# Swapping side chains on a nanobody against a pectate lyase

Our target was probable pectate lyase C from Phycisphaerae: MCCVASEVWHVPTECKTIQAAIDAASDGDEVLVAKGTYVECIDFSGKTISIRSESGAKYTIIDGQEKGTVVSCVRPSSAIMEGFSIVGGAALVGGGIRIENATPIIRSCMIEFNEAGEGGGAYVSAGTPQFDNCVFSFNVADDGDGIWCVNAKPLITACIFAGDSIGYKTGEMITIRDTNSDFGACCIGETCVQTASVACYEAGGFFRGEDERCLDACPETCDEDVNEDRRVNMTDLLRVIGAFGYCP

Here is the starting nanobody, numbered sequentially along its chain: QVQLVESGGGPVEAGGSLRLSCAASGRTFSIDAMAWFRQAPGKEREFLSVLSWSTGYASIADSVKGRFTMSRDPAKITVYLQMNGLKPEDTAVYYCAAPKGPYERKRLLNGAAEDWGQGTQVTVSS

In silico complex, binder last:
Amino acid sequence: MCCVASEVWHVPTECKTIQAAIDAASDGDEVLVAKGTYVECIDFSGKTISIRSESGAKYTIIDGQEKGTVVSCVRPSSAIMEGFSIVGGAALVGGGIRIENATPIIRSCMIEFNEAGEGGGAYVSAGTPQFDNCVFSFNVADDGDGIWCVNAKPLITACIFAGDSIGYKTGEMITIRDTNSDFGACCIGETCVQTASVACYEAGGFFRGEDERCLDACPETCDEDVNEDRRVNMTDLLRVIGAFGYCP
Amino acid sequence: QVQLVESGGGPVEAGGSLRLSCAASGRTFSIDAMAWFRQAPGKEREFLSVLSWSTGYASIADSVKGRFTMSRDPAKITVYLQMNGLKPEDTAVYYCAAPKGPYERKRLLNGAAEDWGQGTQVTVSS
Repeated sequence: MCCVASEVWHVPTECKTIQAAIDAASDGDEVLVAKGTYVECIDFSGKTISIRSESGAKYTIIDGQEKGTVVSCVRPSSAIMEGFSIVGGAALVGGGIRIENATPIIRSCMIEFNEAGEGGGAYVSAGTPQFDNCVFSFNVADDGDGIWCVNAKPLITACIFAGDSIGYKTGEMITIRDTNSDFGACCIGETCVQTASVACYEAGGFFRGEDERCLDACPETCDEDVNEDRRVNMTDLLRVIGAFGYCP
Repeated sequence: QVQLVESGGGPVEAGGSLRLSCAASGRTFSIDAMAWFRQAPGKEREFLSVLSWSTGYASIADSVKGRFTMSRDPAKITVYLQMNGLKPEDTAVYYCAAPKGPYERKRLLNGAAEDWGQGTQVTVSS
């Protein structure tokens, strides 16, 4: 019921639910969650707090049971969420996580089995969140199985996208560092390889970006359409790809 | 390098229940997901469920949701498929499968697994 005011709010011993602890917390407080499965959808409510599990994502699960976005951060905040499995989300945008106009840090989380039209794992709009040391897998969306961005600049470091796609609708490209999932489909002629975008461009390939894997991602090439529309180095790359992609 | 062995199939009357098991051996430290599929005579292989080994959370295909559930025993490196309310159209060979690695997990849903079991027959009589 009423949680005792403290710098650290313990779930479930002091507050029965994660949301109850968030509601009781003030900016700068910590919510510390014991291992277990928590059937709830939570909202940071614009608070700059730290929400952490005691035992890590393997043992601490937030399950939305297909009732909405599991974790919402849709008001300005710099909250930290660390060490959770975020599962069972189902929403129009942001099945697992929905971030709008906010700068949370999502660290050491497993974002799995979430569904949306856009951003199965996470939807990011007008924000600069950080995803650090996270795993995205078995998320499903029409656009961005793992992450979908709209006018946003997320920082993605040390993450694994296990077949989940990353994409954007508008705005600047997503910044990805030290991530096994800055890999995507890279077309070198008709050959498709999974590689980092920088390595793709350096190898003279065309990076498909949002594609999860090398299915039939690379069109057959034609040599007839090499034209005078010259380019700088990146434009030279596009001309070569264009020549290989001449109409079948 | 992961060997998967299904068991628990057999004949069952309509409306009955069966529990299938899939035991993994070999390089099991790399298993991070396991799935169940079935293939009825003359039909393509059908995805039924997938389980995250880390959390034990499972997703069940809509066609069998409410009748089938998937679970695991982490101590035995074994997953189970509990099948209730069986119908004649559930007659099939049931397979478990595992992906080669984390980058191959999504392909599992489309039947592109690295490792498959030999299958176990389920026959549902009227």

Every structure, and every verdict on binding, was computed rather than measured.

## Round 1: S52H and Y103N

Let's begin with two binder swaps, S52H in CDR2 and Y103N in CDR3. S52 had hydrogen-bonded to the target's E112 and rested on its F113, while Y103 lay against target N180.

Predicted affinity fell steeply, so the starting design remained the running best. No reliable binding arrangement emerged. Disturbing the E112 bond may have mattered, but we had no new contacts to inspect.

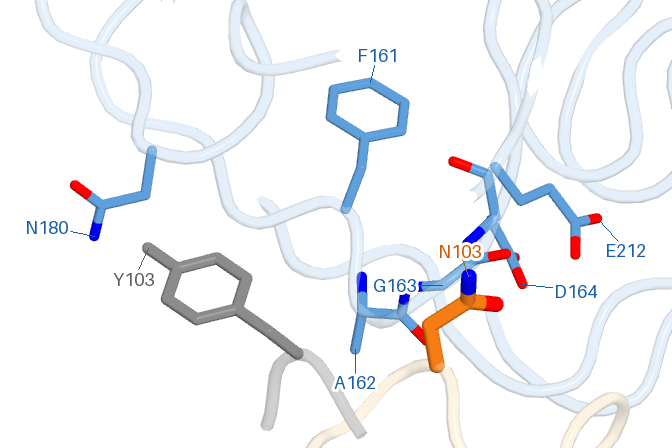
Y103N overlaid on the earlier pose near target A162 and N180, with the old side chain gray, the new one orange and target residues blue. These views use one predicted model apiece and draw its polar contacts as dashes; some don't hold up in repeat predictions, and the text doesn't count them.

## Round 2: S52P, Y103R and R107L

S52P and Y103R revisited the residues touching target E112, F113 and N180. R107L changed a CDR3 residue with no stable partner.

This variant scored far below the running best and could not be placed with confidence. Proline cannot donate serine's hydrogen bond and may have bent CDR2, though the other swaps could share the blame.

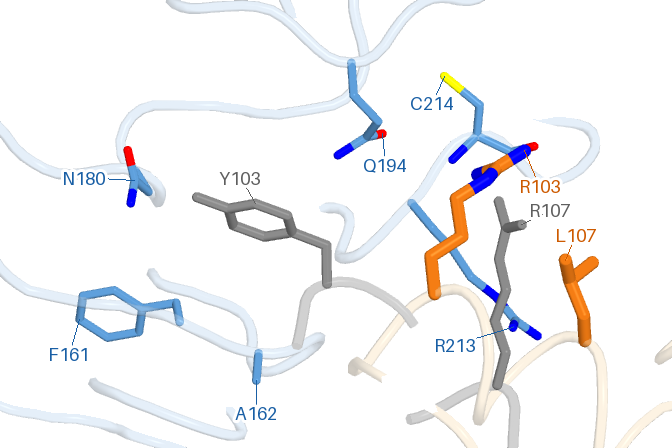
Y103R and R107L overlaid on the earlier pose, with target F161, N180 and R213.

## Round 3: V50L and Y57I

Next came V50L and Y57I, both in CDR2. V50 had sat against target F113 and F138, and Y57 against target D63, V87 and F113.

The predicted effect was strongly negative, and the binder's position became uncertain. Perhaps being hydrophobic was not enough, and this surface suited the shapes of a compact valine and a flat ring.

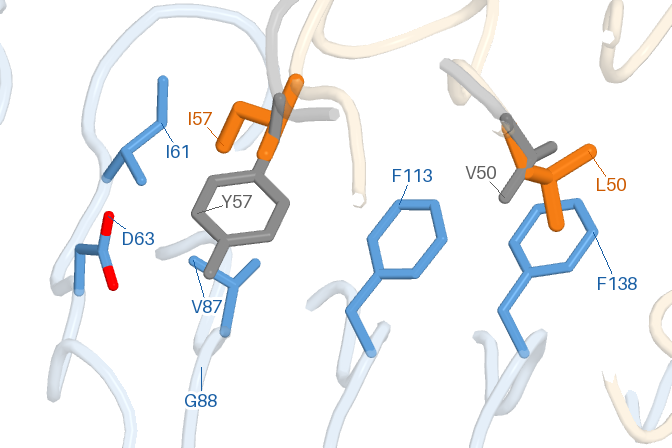
V50L and Y57I beside target D63, V87, F113 and F138.

## Round 4: S54R and Y103S

S54R replaced a CDR2 serine touching target M110, and Y103S replaced the ring on target N180.

The pair scored below the running best. The binder shifted, with R54 only grazing target K58, E112, V135 and S137, and S103 finding no lasting partner. Binder R105 lost its bonds to target E112 and S137, and binder D62 approached target E66. Like charges meeting, there and between R54 and K58, may have contributed.

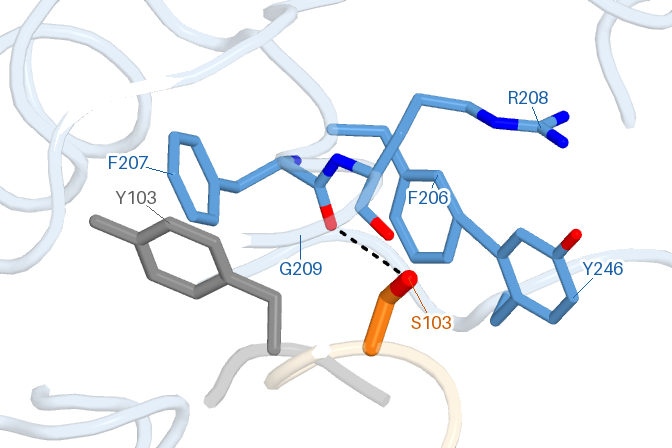
Y103S, with the old binder overlaid on the new pose, and target F206, F207 and R208.

## Round 5: T55Q and L109V

Now consider T55Q in CDR2 with L109V in CDR3. T55 had brushed target A57, K58, I61, S85 and E112, while L109 leaned on target F138.

Predicted affinity fell a long way, leaving no trustworthy complex. Glutamine may have been too long for its niche, or valine too short to reach F138.

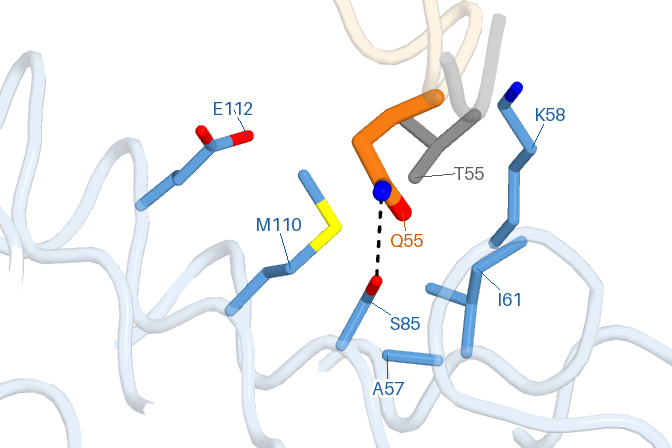
T55Q among target K58, I61, S85 and E112.

## Round 6: S54E and E104S

S54E put an acid where serine had touched target M110. E104S removed a CDR3 acid that had no steady partner.

Predicted affinity rose, and both swaps entered the running best. E54 kept the M110 contact, and S104 hydrogen-bonded to target E210. Binder K100 gained a salt bridge to target D211, and binder K106 a backbone bond to target A162, although R105 let go of target S137. The negative charge was plausibly better placed near target K58, but neither swap was tested alone.

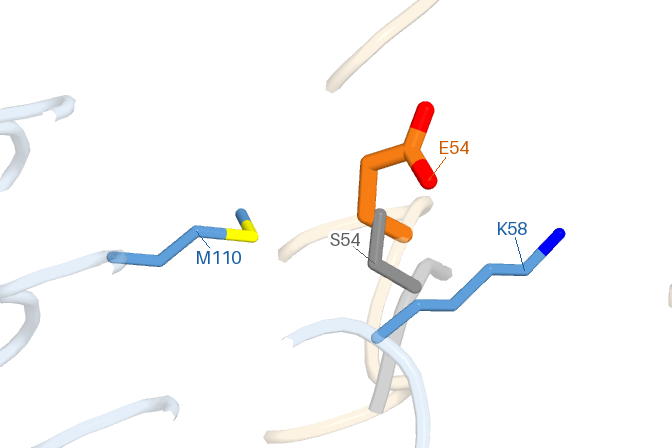
S54E beside target K58 and M110.

## Round 7: D32Y, S52R and P102G

Here each CDR took a swap: D32Y, S52R and P102G. D32 had made no stable contact, S52 met target E112 and F113, and P102 skimmed target A162.

The predicted effect was positive, making this the running best. Y32 hydrogen-bonded to target S137 and lay against target F138. R52 formed a salt bridge with E112 while still covering F113, and G102 made only light contacts.

The binder also shifted. Its R105 gained bonds to target E115 and the F138 backbone, while its K100 lost target D211 and its Y103 left target I160 and N180. The new ring and charge pair probably outweighed those losses, though glycine's flexibility could also have helped.

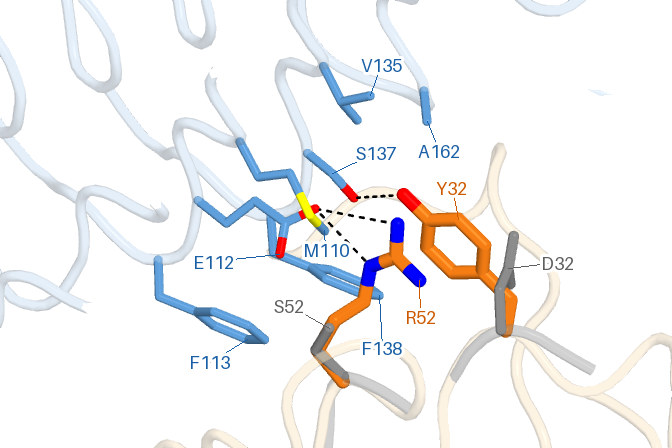
S52R and D32Y with target E112, F113, S137 and F138.

## Round 8: R52A and E54D

R52A and E54D shortened two CDR2 side chains. R52 had engaged target E112 and F113, and E54 by now touched target K58 and M110.

The result scored far below the running best. A52 retained only F113, and D54 only K58. Losing the E112 salt bridge was a likely cause, though the binder also gave up contact with M110.

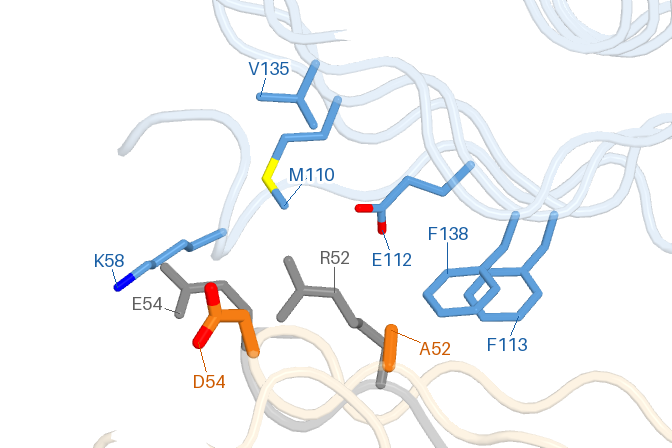
R52A and E54D near target K58, M110, E112 and F113.

## Round 9: Y32K and R52M

What about Y32K with R52M? Y32 had met target S137 and F138, and R52 target E112 and F113.

Predicted affinity fell sharply. K32 found no stable partner, and M52 rested on F113 and F138 without engaging E112. Methionine's hydrophobic contacts apparently could not make up for the missing ring and polar bonds.

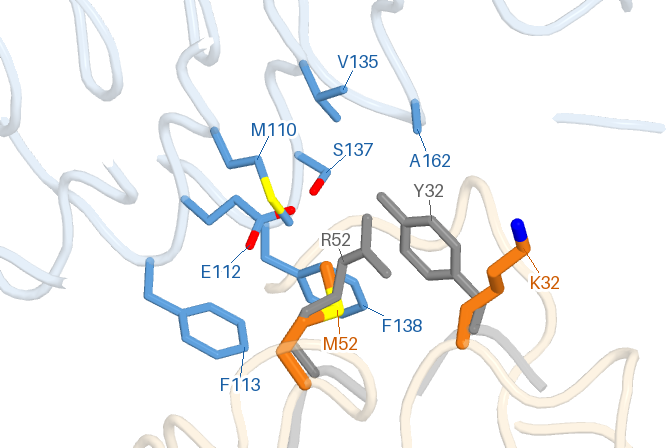
Y32K and R52M around target E112, F113, S137 and F138.

## Round 10: G102H and Y103V

Back in CDR3, we had G102H and Y103V. G102 had brushed target A162, G163, D182 and E210, and Y103 had grazed target F138 and E210.

The variant scored about level with the running best and was not kept. H102 settled against A162, while V103 lightly touched target F138, A162 and G163. These loosely engaged positions seemed to have room for variation.

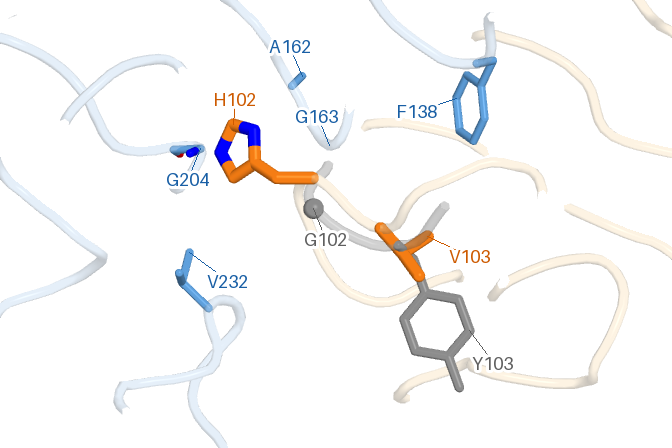
G102H and Y103V, with the old binder overlaid on the new pose, near target F138, A162 and G163.

## Round 11: Y32M, R52F and Y57F

This round combined Y32M, R52F and Y57F. On the target, Y32 had contacted S137 and F138, R52 had held E112 and F113, and Y57 had covered D63, V87 and F113.

The predicted effect was heavily negative. F57 preserved the tyrosine's contacts, but M32 merely grazed target A162, and F52 lay on F113 and F138 with no salt bridge. That pointed toward positions 32 and 52 as the likelier trouble.

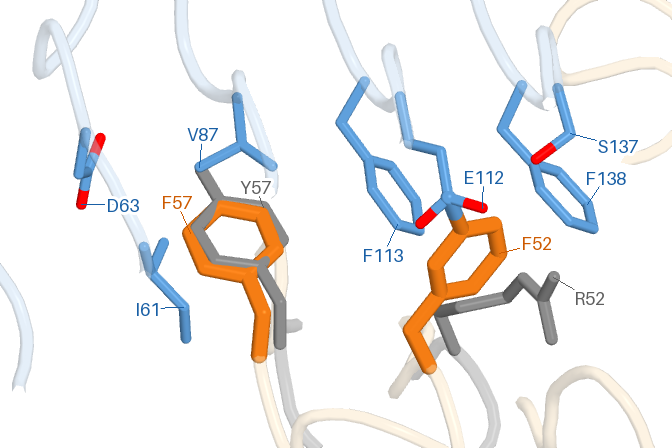
R52F and Y57F with target D63, V87, E112 and F113.

## Round 12: Y32M and S59E

Y32M returned, now with S59E in CDR2. The tyrosine had engaged target S137 and F138, and the serine had rested on target F113.

A large fall in predicted affinity followed. M32 sat on target A162 instead, E59 scarcely reached F113, and binder Y57 lost target D63. Notice that R52 was still present. This strengthened the case for Y32, although a charge beside F113 could also have been costly.

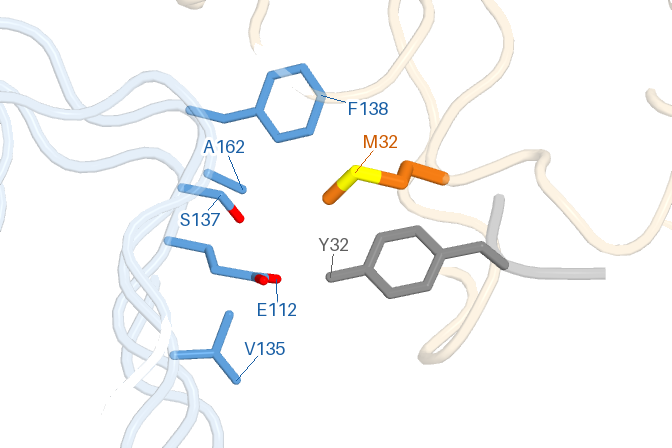
Y32M near target S137, F138 and A162.

## Round 13: V50E, T55E and L108F

Then came V50E, T55E and L108F. V50 had touched target F113 and F138, T55 target K58 and M110, and L108, in CDR3, target F138.

The trio scored far below the running best, with no dependable placement. Burying an acid against phenylalanines is generally costly, so V50E was a reasonable suspect, but there were no contacts to confirm it.

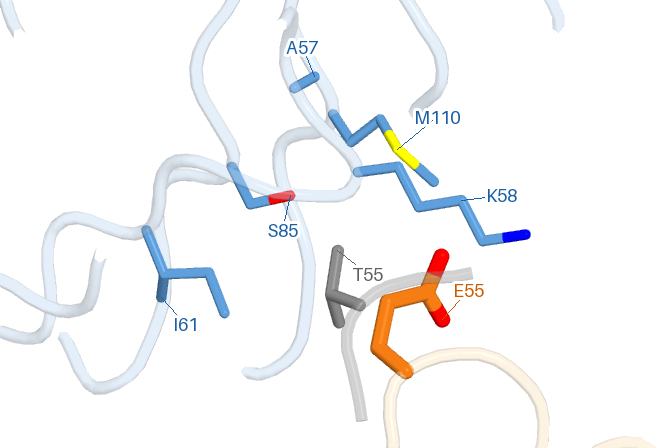
T55E among target K58, I61, S85 and M110.

## Round 14: G101I and Y103I

G101I and Y103I put two isoleucines into CDR3. G101 had skimmed target A162, G163 and D182, and Y103 target F138 and E210.

This variant scored above the running best and took its place. I101 nestled against A162 and I103 against F138, which binder R52 now reached too. Branched hydrocarbon side chains probably suited these nonpolar surfaces, turning glancing contacts into snug ones, though the credit belonged to the pair.

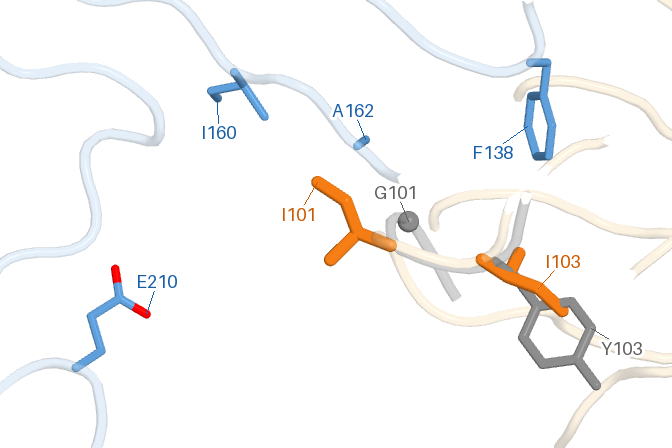
G101I and Y103I beside target F138, I160 and A162.

## Round 15: K106R and A112E

Further along the binder's CDR3 came K106R and A112E. K106 had touched target V140, hydrogen-bonded to the target's A141 backbone and paired with its D145. Binder A112 had no steady contact.

Predicted affinity was essentially unchanged, and the running best stood. R106 kept the hydrogen bond and salt bridge, though not V140, and the new glutamate stayed unengaged. Either positive side chain seemed able to serve D145.

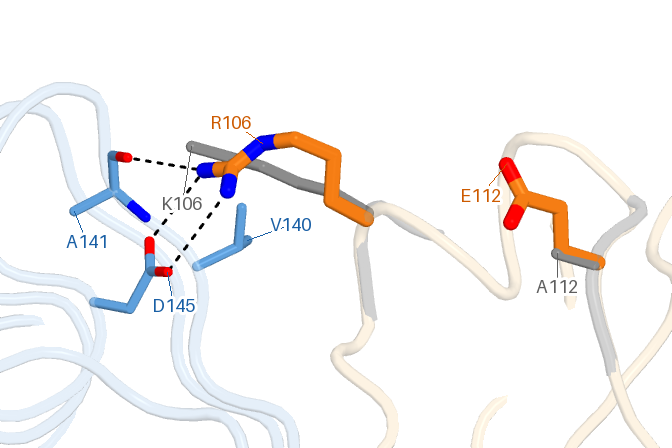
K106R and A112E, with the old binder overlaid on the new pose, and target V140, A141 and D145.

## Round 16: R52F, R105M and K106Y

R52F, R105M and K106Y replaced three basic residues. R52 had paired with target E112, R105 with target E115 and K106 with target D145.

The predicted effect was large and negative. Much of the packing survived: F52 touched target M110, E112 and F113, and M105 target F138 and V140. Y106 even hydrogen-bonded to target A141 and D145. But the salt bridges were gone, suggesting that neutral contacts were poor substitutes along this acidic surface.

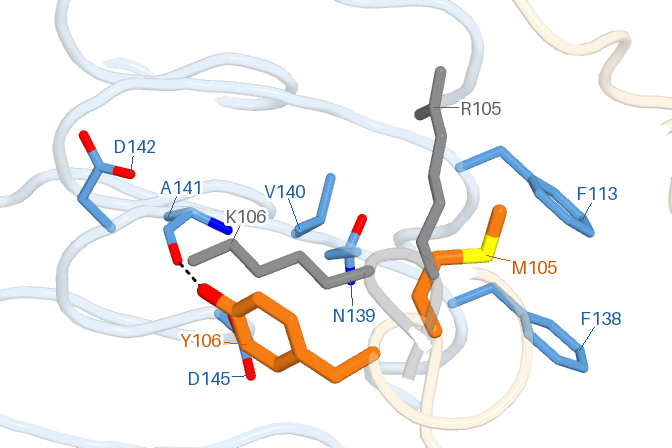
R105M and K106Y with target F138, V140, A141 and D145.

## Round 17: T55Y and S104Y

T55Y and S104Y introduced two tyrosines. T55 had rested on target K58 and M110, and S104 on target G163.

Predicted affinity fell greatly, and neither swap was kept. Yet Y55 spread across target K58, I61, S85, V87, M110 and E112, hydrogen-bonding to the last. Meanwhile the binder shifted, Y104 only brushed target A162 and G163, and binder R52 and I103 lost target F138. Extra bulk may have bought local contacts at the expense of the wider fit.

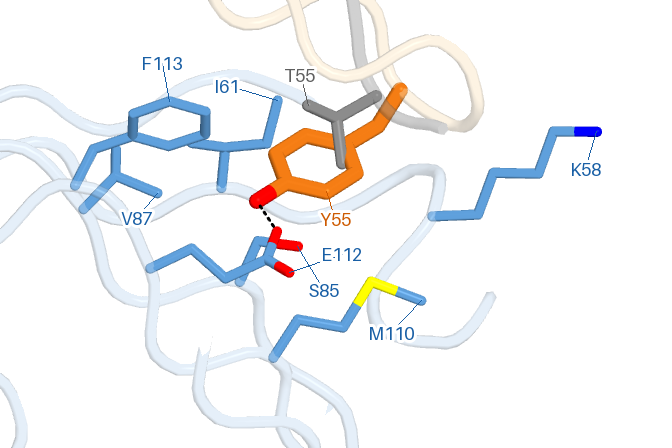
T55Y among target K58, I61, V87, M110 and E112.

## What the predictions favored

The overall best came from round 14 and scored far above the start, with a confidently predicted interface. It carried D32Y, S52R, S54E, G101I, P102G, Y103I and E104S.

Here is its sequence: QVQLVESGGGPVEAGGSLRLSCAASGRTFSIYAMAWFRQAPGKEREFLSVLRWETGYASIADSVKGRFTMSRDPAKITVYLQMNGLKPEDTAVYYCAAPKIGISRKRLLNGAAEDWGQGTQVTVSS

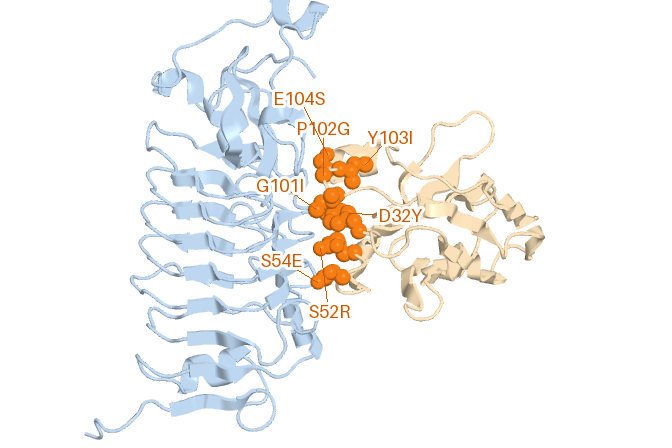
The final complex, with the target pale blue, the binder pale orange and side chains that differ from the start as orange spheres.

So what did this target want? First, the predictions favored covering its F113 and F138. Binder V50 and R52 touched both, Y57 and S59 lay on F113, and Y32, A33, I103, R105 and L108 surrounded F138. Tyrosine at binder position 32 supplied both a ring and a hydrogen bond to target S137, while hydrophobic I101 covered target A162.

Second, they favored positive side chains opposite the target's acids: binder R52 with E112, R105 with E115, lysine or arginine at 106 with D145, and framework K65 with E66. Beside target K58 and M110, the favored design had glutamate at 54 and a compact threonine at 55.

Because swaps always came in groups, the warnings are inferences. The predictions disfavored removing those positive charges, replacing binder Y32, enlarging binder T55 or placing acids against the target's phenylalanines, and they did not reward extra contacts that came with a looser hold on F138.